# Designing a minibinder for an Aha1-like domain from Jiulongibacter sediminis

Target sequence: MTTEILAEPGKLDFYIKRMFRASLPLVYRTFTEKDLFVKWFMPADAGLTAESMNCREGGSFHLSHSGPGGMKMGFKGVYHEVSPENGIIKTSEFIGLPQKLLPVLEMTTFKQIDEERSEVTIHTICPSVAYRDNMISAGMKPTLDITHFQLQNLLDSLS

Starting binder, 74 residues: MKKAADKYRLFILFQFLQVYEDNEHDGSHEENREFFERIYDYLEELYEFFKKEGDEEYADLVKKHLKILERFIE

Backbone model:
Amino acid sequence: MTTEILAEPGKLDFYIKRMFRASLPLVYRTFTEKDLFVKWFMPADAGLTAESMNCREGGSFHLSHSGPGGMKMGFKGVYHEVSPENGIIKTSEFIGLPQKLLPVLEMTTFKQIDEERSEVTIHTICPSVAYRDNMISAGMKPTLDITHFQLQNLLDSLS
Amino acid sequence: MKKAADKYRLFILFQFLQVYEDNEHDGSHEENREFFERIYDYLEELYEFFKKEGDEEYADLVKKHLKILERFIE
């Protein structure tokens, strides 16, 4: 099972797709429960913590991790939809940098494939084509490979 | 291990540097000099690390962004 990035030239968006060996309810928990999310979303040595993660419609999130020289980096935003049926819709912005980056719109959907497998699709819409292209070229795939490998390990440990 | 977290940090920092470069600036970066110098030192250390490890893909990626960053430190 591998993570795919699907990005058409000249578009504002891209799709991240990955099959996981787990049931939909279990995968959904790892995206919505604070104590599970922080275990996989970044490499374990990054020190990801949730200042807040109110994973419900209208709730906000603010997560932090270590950066160079002990500086604090992270990301924050707002949830606009949270349900197994409709997925997770949120706006998300990297923080802890001397210039604000624009937020992205992120839409995560969950699909049960069979008794043992679920597919996660993350549809990301960026503020410009250049922003989108820069994200992909900045090492997005290798980073996702690391964290999605961690996610599968977490899922295995919960089942 | 340590390089996994560094790769994630690099992903965010590279996006920042490219967005910052794409914004039109009047050629002054003085207010962010300490930040840029810190990031420059960090990227230099990682460049040497990836070169030593034989990770040419990440070494090249870091080198590309060191060139971008040099324009903000002058």
């Amino acid at each position: 099972m591998t993570t795919e990035i699907l990005a058409e030239p000249g578009k504002l968006d891209f799709y991240i797709k990955r099959m996981f060996r787990a049931s939909l309810p279990l995968v959904y928990r790892t995206f919505t429960e604070k104590d599970l999310f922080v275990k996989w979303f970044m490499p374990a040595d990054a020190g990801l913590t949730a200042e807040s993660m109110n994973c419900r419609e209208g709730g906000s999130f603010h997560l932090s991790h270590s950066g160079p020289g002990g500086m604090k980096m992270g990301f924050k935003g707002v949830y606009h939809e949270v349900s197994p049926e409709n997925g997770i819709i949120k706006t998300s912005e990297f923080i802890g940098l001397p210039q604000k980056l624009l937020p992205v719109l992120e839409m995560t959907t969950f699909k049960q494939i069979d008794e043992e497998r679920s597919e996660v699709t993350i549809h990301t819409i960026c503020p410009s084509v250049a922003y989108r292209d820069n994200m992909i070229s900045a090492g997005m795939k290798p980073t996702l490979d690391i964290t999605h490998f961690q996610l599968q390990n977490l899922l295995d440990s919960l089942s | 291990m340590k390089k996994a977290a560094d790769k994630y940090r690099l992903f965010i920092l590279f996006q920042f540097l490219q967005v910052y470069e794409d914004n039109e600036h009047d050629g002054s970066h003085e207010e962010n000099r300490e930040f840029f110098e810190r990031i420059y030192d960090y990227l230099e250390e990682l460049y040497e690390f990836f070169k030593k490890e034989g990770d040419e893909e990440y070494a090249d990626l870091v080198k590309k962004h060191l060139k971008i960053l040099e324009r903000f430190i002058e």

The target is the Activator of Hsp90 ATPase homologue 1/2-like C-terminal domain-containing protein from Jiulongibacter sediminis. The binder's helix 1 lies across a largely nonpolar site that includes target Met42, Met73, Phe94, Met135 and Met140. Helix 2 meets target Pro68, Met71 and Pro98, and helix 3 sits near target Pro142.

All structures and binding outcomes here come from computer predictions, not from measurements. Each round makes one or more replacements in the reference, the best binder so far.

## Helix 3 and the core of the interface

Round 1 tries L61R in helix 3, and predicted binding is unchanged. Leu61 only grazes target Ser137, while arginine hydrogen bonds to the backbone of target Ser137 and Ala138. These bonds at the rim may be worth little because water can satisfy the same groups. The starting design remains the reference.

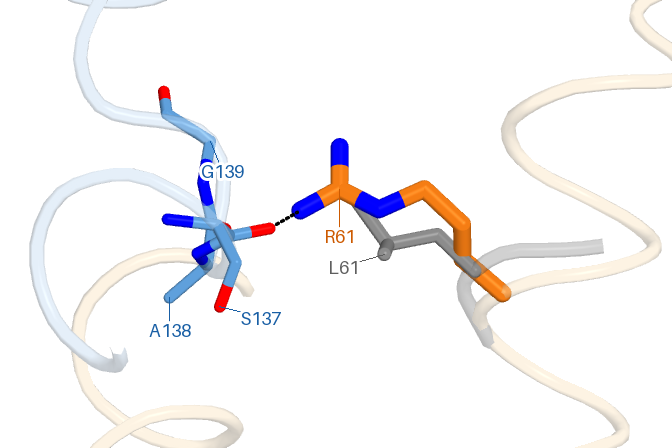
L61R beside target Ser137, Ala138 and Gly139, with the old side chain in gray, the new one in orange and target residues in blue. These views use one predicted model apiece and draw its polar contacts as dashes; a bond that most other predictions lack is treated as absent in the text.

Round 2 combines I12L and Q18H in helix 1 with Y42M in helix 2. Predicted binding is far weaker, and the set is dropped. In the reference, Ile12 rests on target Met73 and Phe94, Gln18 on target Asn134, and Tyr42 on target Pro68. The variant cannot be placed reliably on the target, so its contacts are unknown and no single replacement can be blamed.

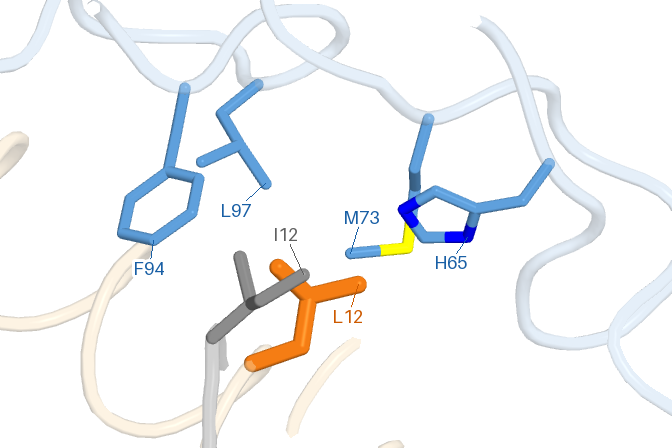
I12L near target His65, Met73, Phe94 and Leu97, with the variant laid onto the earlier design's pose.

In round 3, Q15L in helix 1 is predicted to improve binding. Gln15 lies against target Tyr131, Asn134 and Met135 and hydrogen bonds to the backbone of Tyr131 and Met135. Leucine gives up those bonds but keeps the packing and extends it to target Phe94 and Leu101. This greasy pocket apparently suits a hydrocarbon better than an amide. Binder Gln18 also gains hydrogen bonds to target Asn134 and Ser137. The variant becomes the reference.

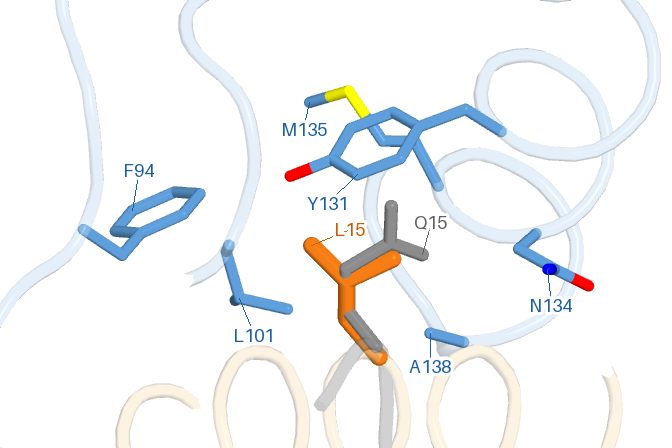
Q15L among target Phe94, Leu101, Tyr131, Asn134 and Met135.

Round 4 brings Y8F, F14I and Q18K into helix 1, and predicted binding is stronger. Like the tyrosine, Phe8 packs against target Met42, Pro43 and Thr143, but it trades His65 for Phe75 and Thr147. Removing the hydroxyl plausibly suits these mostly nonpolar surroundings. Ile14 touches target Ala138 as the phenylalanine does. Lys18 loses the glutamine's hydrogen bonds to target Asn134, keeps one to Ser137, and lies along Asn134, Ser137 and Ala138. This round cannot divide the credit, and all three replacements enter the reference.

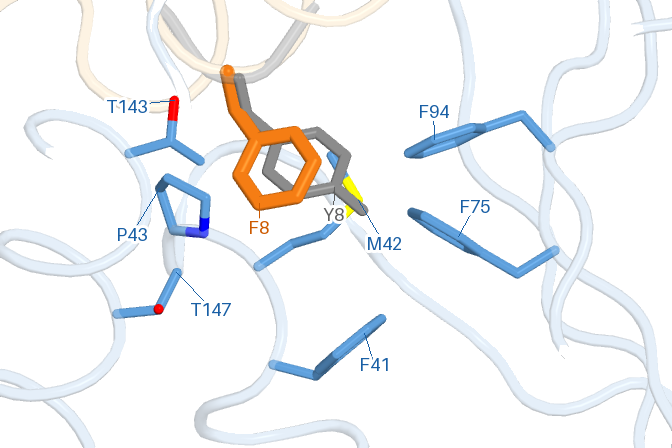
Y8F with target Met42, Pro43, Phe75, Thr143 and Thr147.

## Around the rim of the site

R38I in helix 2, tested in round 5, is predicted to be harmless. Arginine and isoleucine both lean on target Pro68, so the contact does not seem to need a charge. With nothing gained, the reference keeps Arg38.

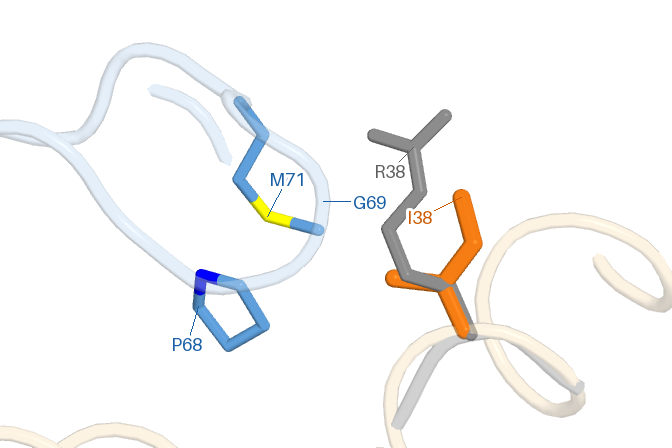
R38I near target Pro68, Gly69 and Met71.

Round 6 makes K7Y early in helix 1, and the predicted effect is negative. Lys7 touches target Ile146, and tyrosine adds Pro142, while binder Lys18 slips off target Ala138. The ring's extra contact does not pay, perhaps because a flexible, charged side chain suits this edge better. Lys7 stays.

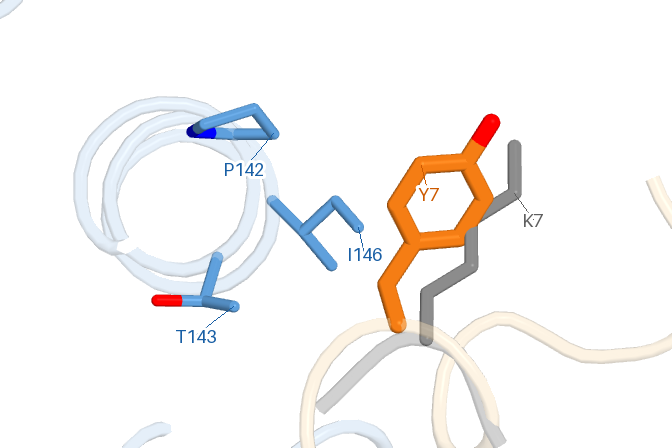
K7Y beside target Pro142, Thr143 and Ile146.

Round 7 returns to L61R, now in the updated reference, and again predicted binding is unchanged. Here Leu61 has no lasting contact, and arginine only brushes target Ala138, Gly139 and Pro142. The position appears too peripheral to matter much, and the replacement is not kept.

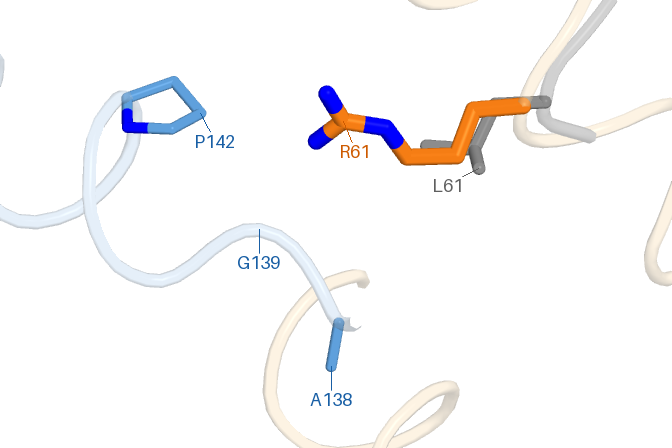
L61R near target Ala138, Gly139 and Pro142.

With F35W in helix 2, round 8 also leaves predicted binding about the same. Phe35 covers target Met71, Leu97 and Pro98. Tryptophan holds Met71 and Pro98, while binder Ile12 picks up Leu97. There seems to be room for a larger ring but no reward, so Phe35 remains.

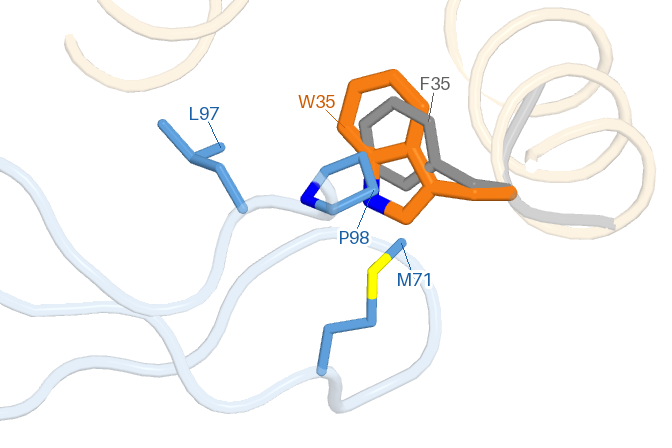
F35W against target Met71, Leu97 and Pro98.

## The contact faces of helices 1 and 2

Round 9 joins K3W, just before helix 1, with F8W and I12R within it. Together they are predicted to impair binding and are set aside. Lys3 makes only glancing contact with target Asp45, and Trp3 finds no steady partner. Trp8 keeps most of the phenylalanine's contacts but loses target Thr147. Arg12 occupies the isoleucine's place against target Met73 and Phe94. A charge on that nonpolar patch is a likely cost, though it is not tested alone.

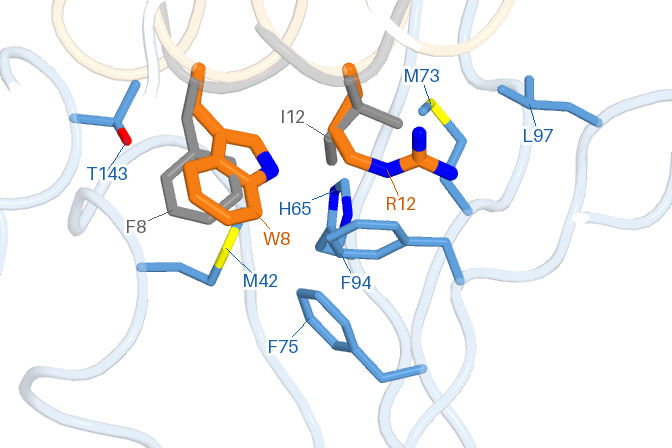
F8W and I12R with target Met42, Met73, Phe75, Phe94 and Thr143.

Round 10 reverses an earlier replacement with K18Q, and predicted binding is reduced. Glutamine still hydrogen bonds to target Ser137 and touches Asn134, but lacks the lysine's packing on Ser137 and Ala138. The long hydrocarbon stem of lysine may be what helps. The result suggests that Lys18 contributes to the gain in round 4, and it is retained.

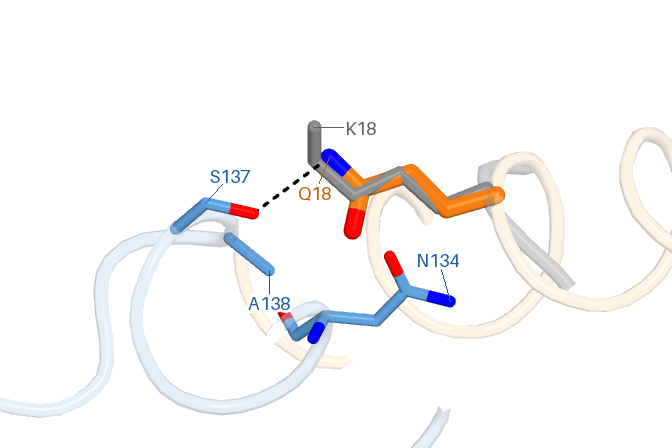
K18Q beside target Asn134, Ser137 and Ala138.

F11K in helix 1, the replacement in round 11, makes predicted binding much weaker. Phe11 nests among target Met135, Ala138, Gly139, Met140 and Thr143, of which lysine reaches only Ala138. Binder Lys7, Phe8 and Lys18 lose contacts too. The ring probably anchors the helix in a pocket that a slender, charged chain cannot fill. The reference keeps Phe11.

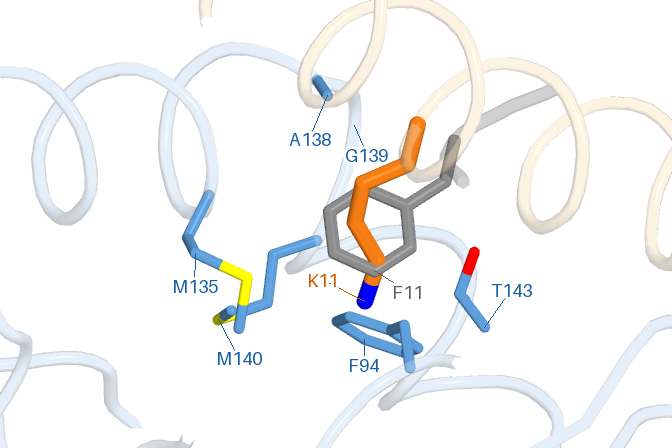
F11K among target Met135, Ala138, Gly139, Met140 and Thr143.

In round 12, F35L in helix 2 is predicted to be harmful and is discarded. Leucine retains target Met71 and Pro98 but loses Leu97, and binder Ile39 comes off target Pro68. Tryptophan also loses Leu97 without a penalty, so the better explanation may be that this patch needs the breadth of an aromatic ring.

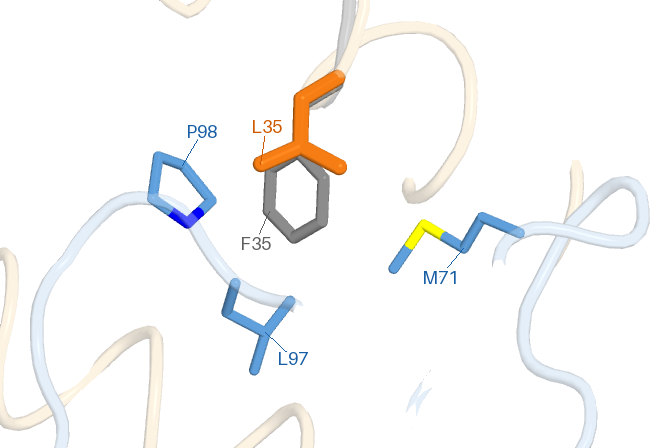
F35L against target Met71, Leu97 and Pro98.

Round 13 tests R9Y and V19Q in helix 1 with Y42F in helix 2. Predicted binding is weaker, so none is adopted. Tyr9 keeps the arginine's hydrogen bond to the backbone of target Ser66 and spreads over Ala46 and His65 through Pro68. Gln19 preserves the valine's packing on target Leu101 and Tyr131 and adds a hydrogen bond to Asn134. Phe42 stays on target Pro68. Meanwhile, binder Lys18 loses its bond to target Ser137 and its contact with Ala138. The added contacts bring no net benefit, and the responsible replacement is unclear.

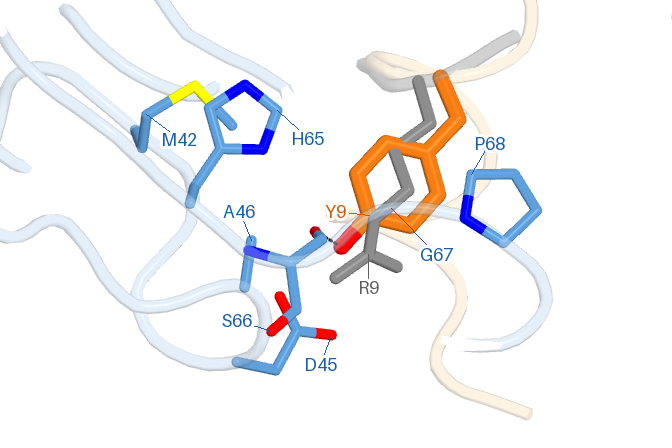
R9Y with target Ala46, His65, Ser66, Gly67 and Pro68.

Round 14 tries I12L alone, and it is predicted to impair binding. Leucine keeps target Phe94 but exchanges Met73 for Leu97, and binder Phe8 loses target Thr147. The two side chains are equal in size and similarly hydrophobic, so the position of the branch probably decides the fit. Ile12 stays.

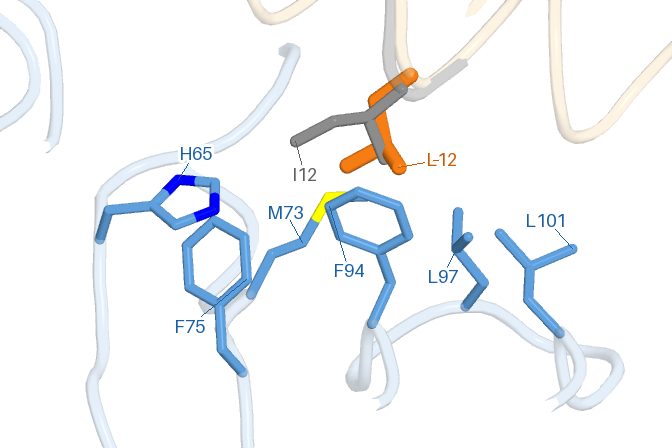
I12L among target Met73, Phe94 and Leu97.

## The ends of the contact surface

For K7L in round 15, the predicted effect is negative. Like tyrosine, leucine adds target Pro142 to the lysine's contact with Ile146. However, binder Phe8 loses target Phe75, and Lys18 loses its bond to target Ser137. Both results suggest that more hydrophobic contact at this edge is no substitute for lysine, which is kept.

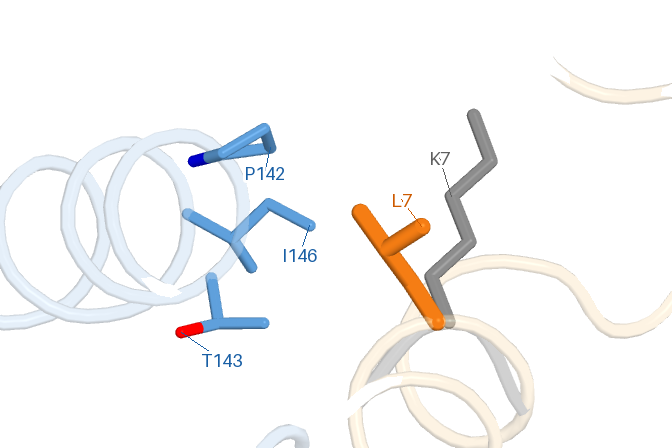
K7L beside target Pro142, Thr143 and Ile146.

Round 16 makes Y42L in helix 2, and predicted binding is sharply reduced. Leucine still touches target Pro68 and even adds Gly69, so local contacts do not explain the drop. Binder Lys7, Phe8 and Phe35 lose contact with target Ile146, Thr147 and Leu97, respectively, hinting that tyrosine helps seat the binder as a whole. The reference retains Tyr42.

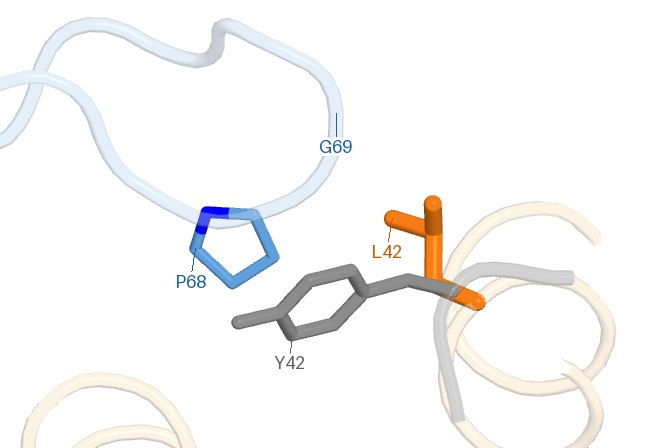
Y42L near target Pro68 and Gly69.

I39Y, also in helix 2, gives weaker predicted binding in round 17. Ile39 packs against target Pro68, whereas tyrosine makes no consistent contact, and binder Arg38 shifts from Pro68 to target Met71. A new hydrogen bond from binder His25 to target Gln99 does not compensate. The ring may be too bulky for this spot, and Ile39 remains.

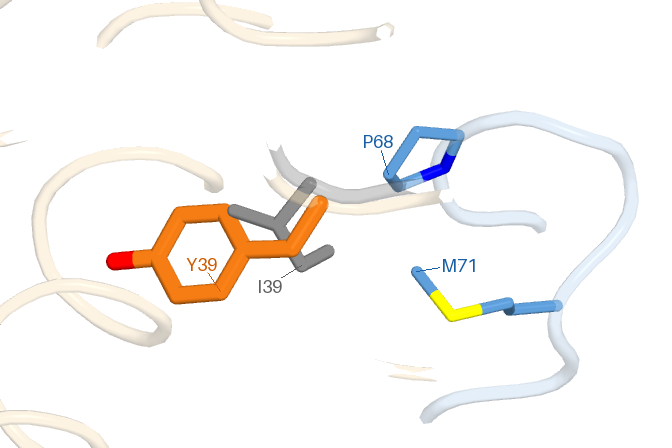
I39Y near target Pro68 and Met71.

Round 18 combines A5S and K18Q in helix 1 with Y40L in helix 2. The set is predicted to be very harmful and is not kept. Ala5 packs on target Asp45 and Ala46, with a backbone hydrogen bond to Asp45, and serine makes similar contacts. Gln18 keeps only target Asn134, losing Ser137 and Ala138. Neither residue at position 40 steadily touches the target. K18Q is already unfavorable alone, but the contacts do not account for the larger loss here.

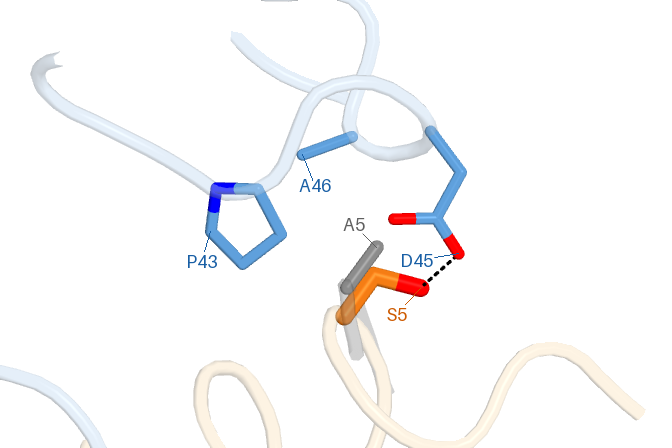
A5S beside target Pro43, Asp45 and Ala46.

## The interface as a whole

The best design is the reference from round 4, carrying Y8F, F14I, Q15L and Q18K. Its predicted binding is far stronger than that of the starting design, and its interface is modelled with confidence.

Final sequence: MKKAADKFRLFILILFLKVYEDNEHDGSHEENREFFERIYDYLEELYEFFKKEGDEEYADLVKKHLKILERFIE

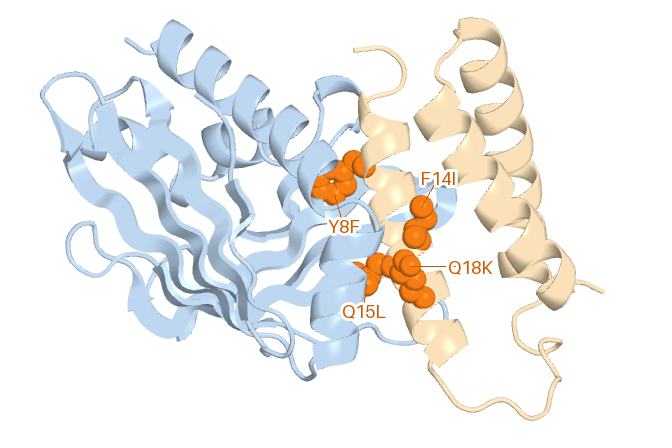
The final complex, with the target in pale blue, the binder in pale orange and side chains that differ from the start as orange spheres.

The predictions favor a closely fitted hydrophobic face on binder helix 1. It has Phe11 between target Met135 and Met140, Ile12 on target Met73 and Phe94, and Leu15 reaching target Phe94 and Leu101. Phe8 fits beside target Met42 and Phe75, although its benefit is never isolated. At the edges, lysine is preferred at binder positions 7 and 18. On helix 2, the predictions favor an aromatic ring at position 35, with Ile39 and Tyr42 against target Pro68. Positions 38 and 61 tolerate the replacements tried.

The predictions argue against charge in the nonpolar core, leucine in place of Ile12, Phe35 or Tyr42, and a bulky ring at position 39. They also give no reason to add rim contacts for their own sake, since a replacement that touches more of the target can still weaken predicted binding.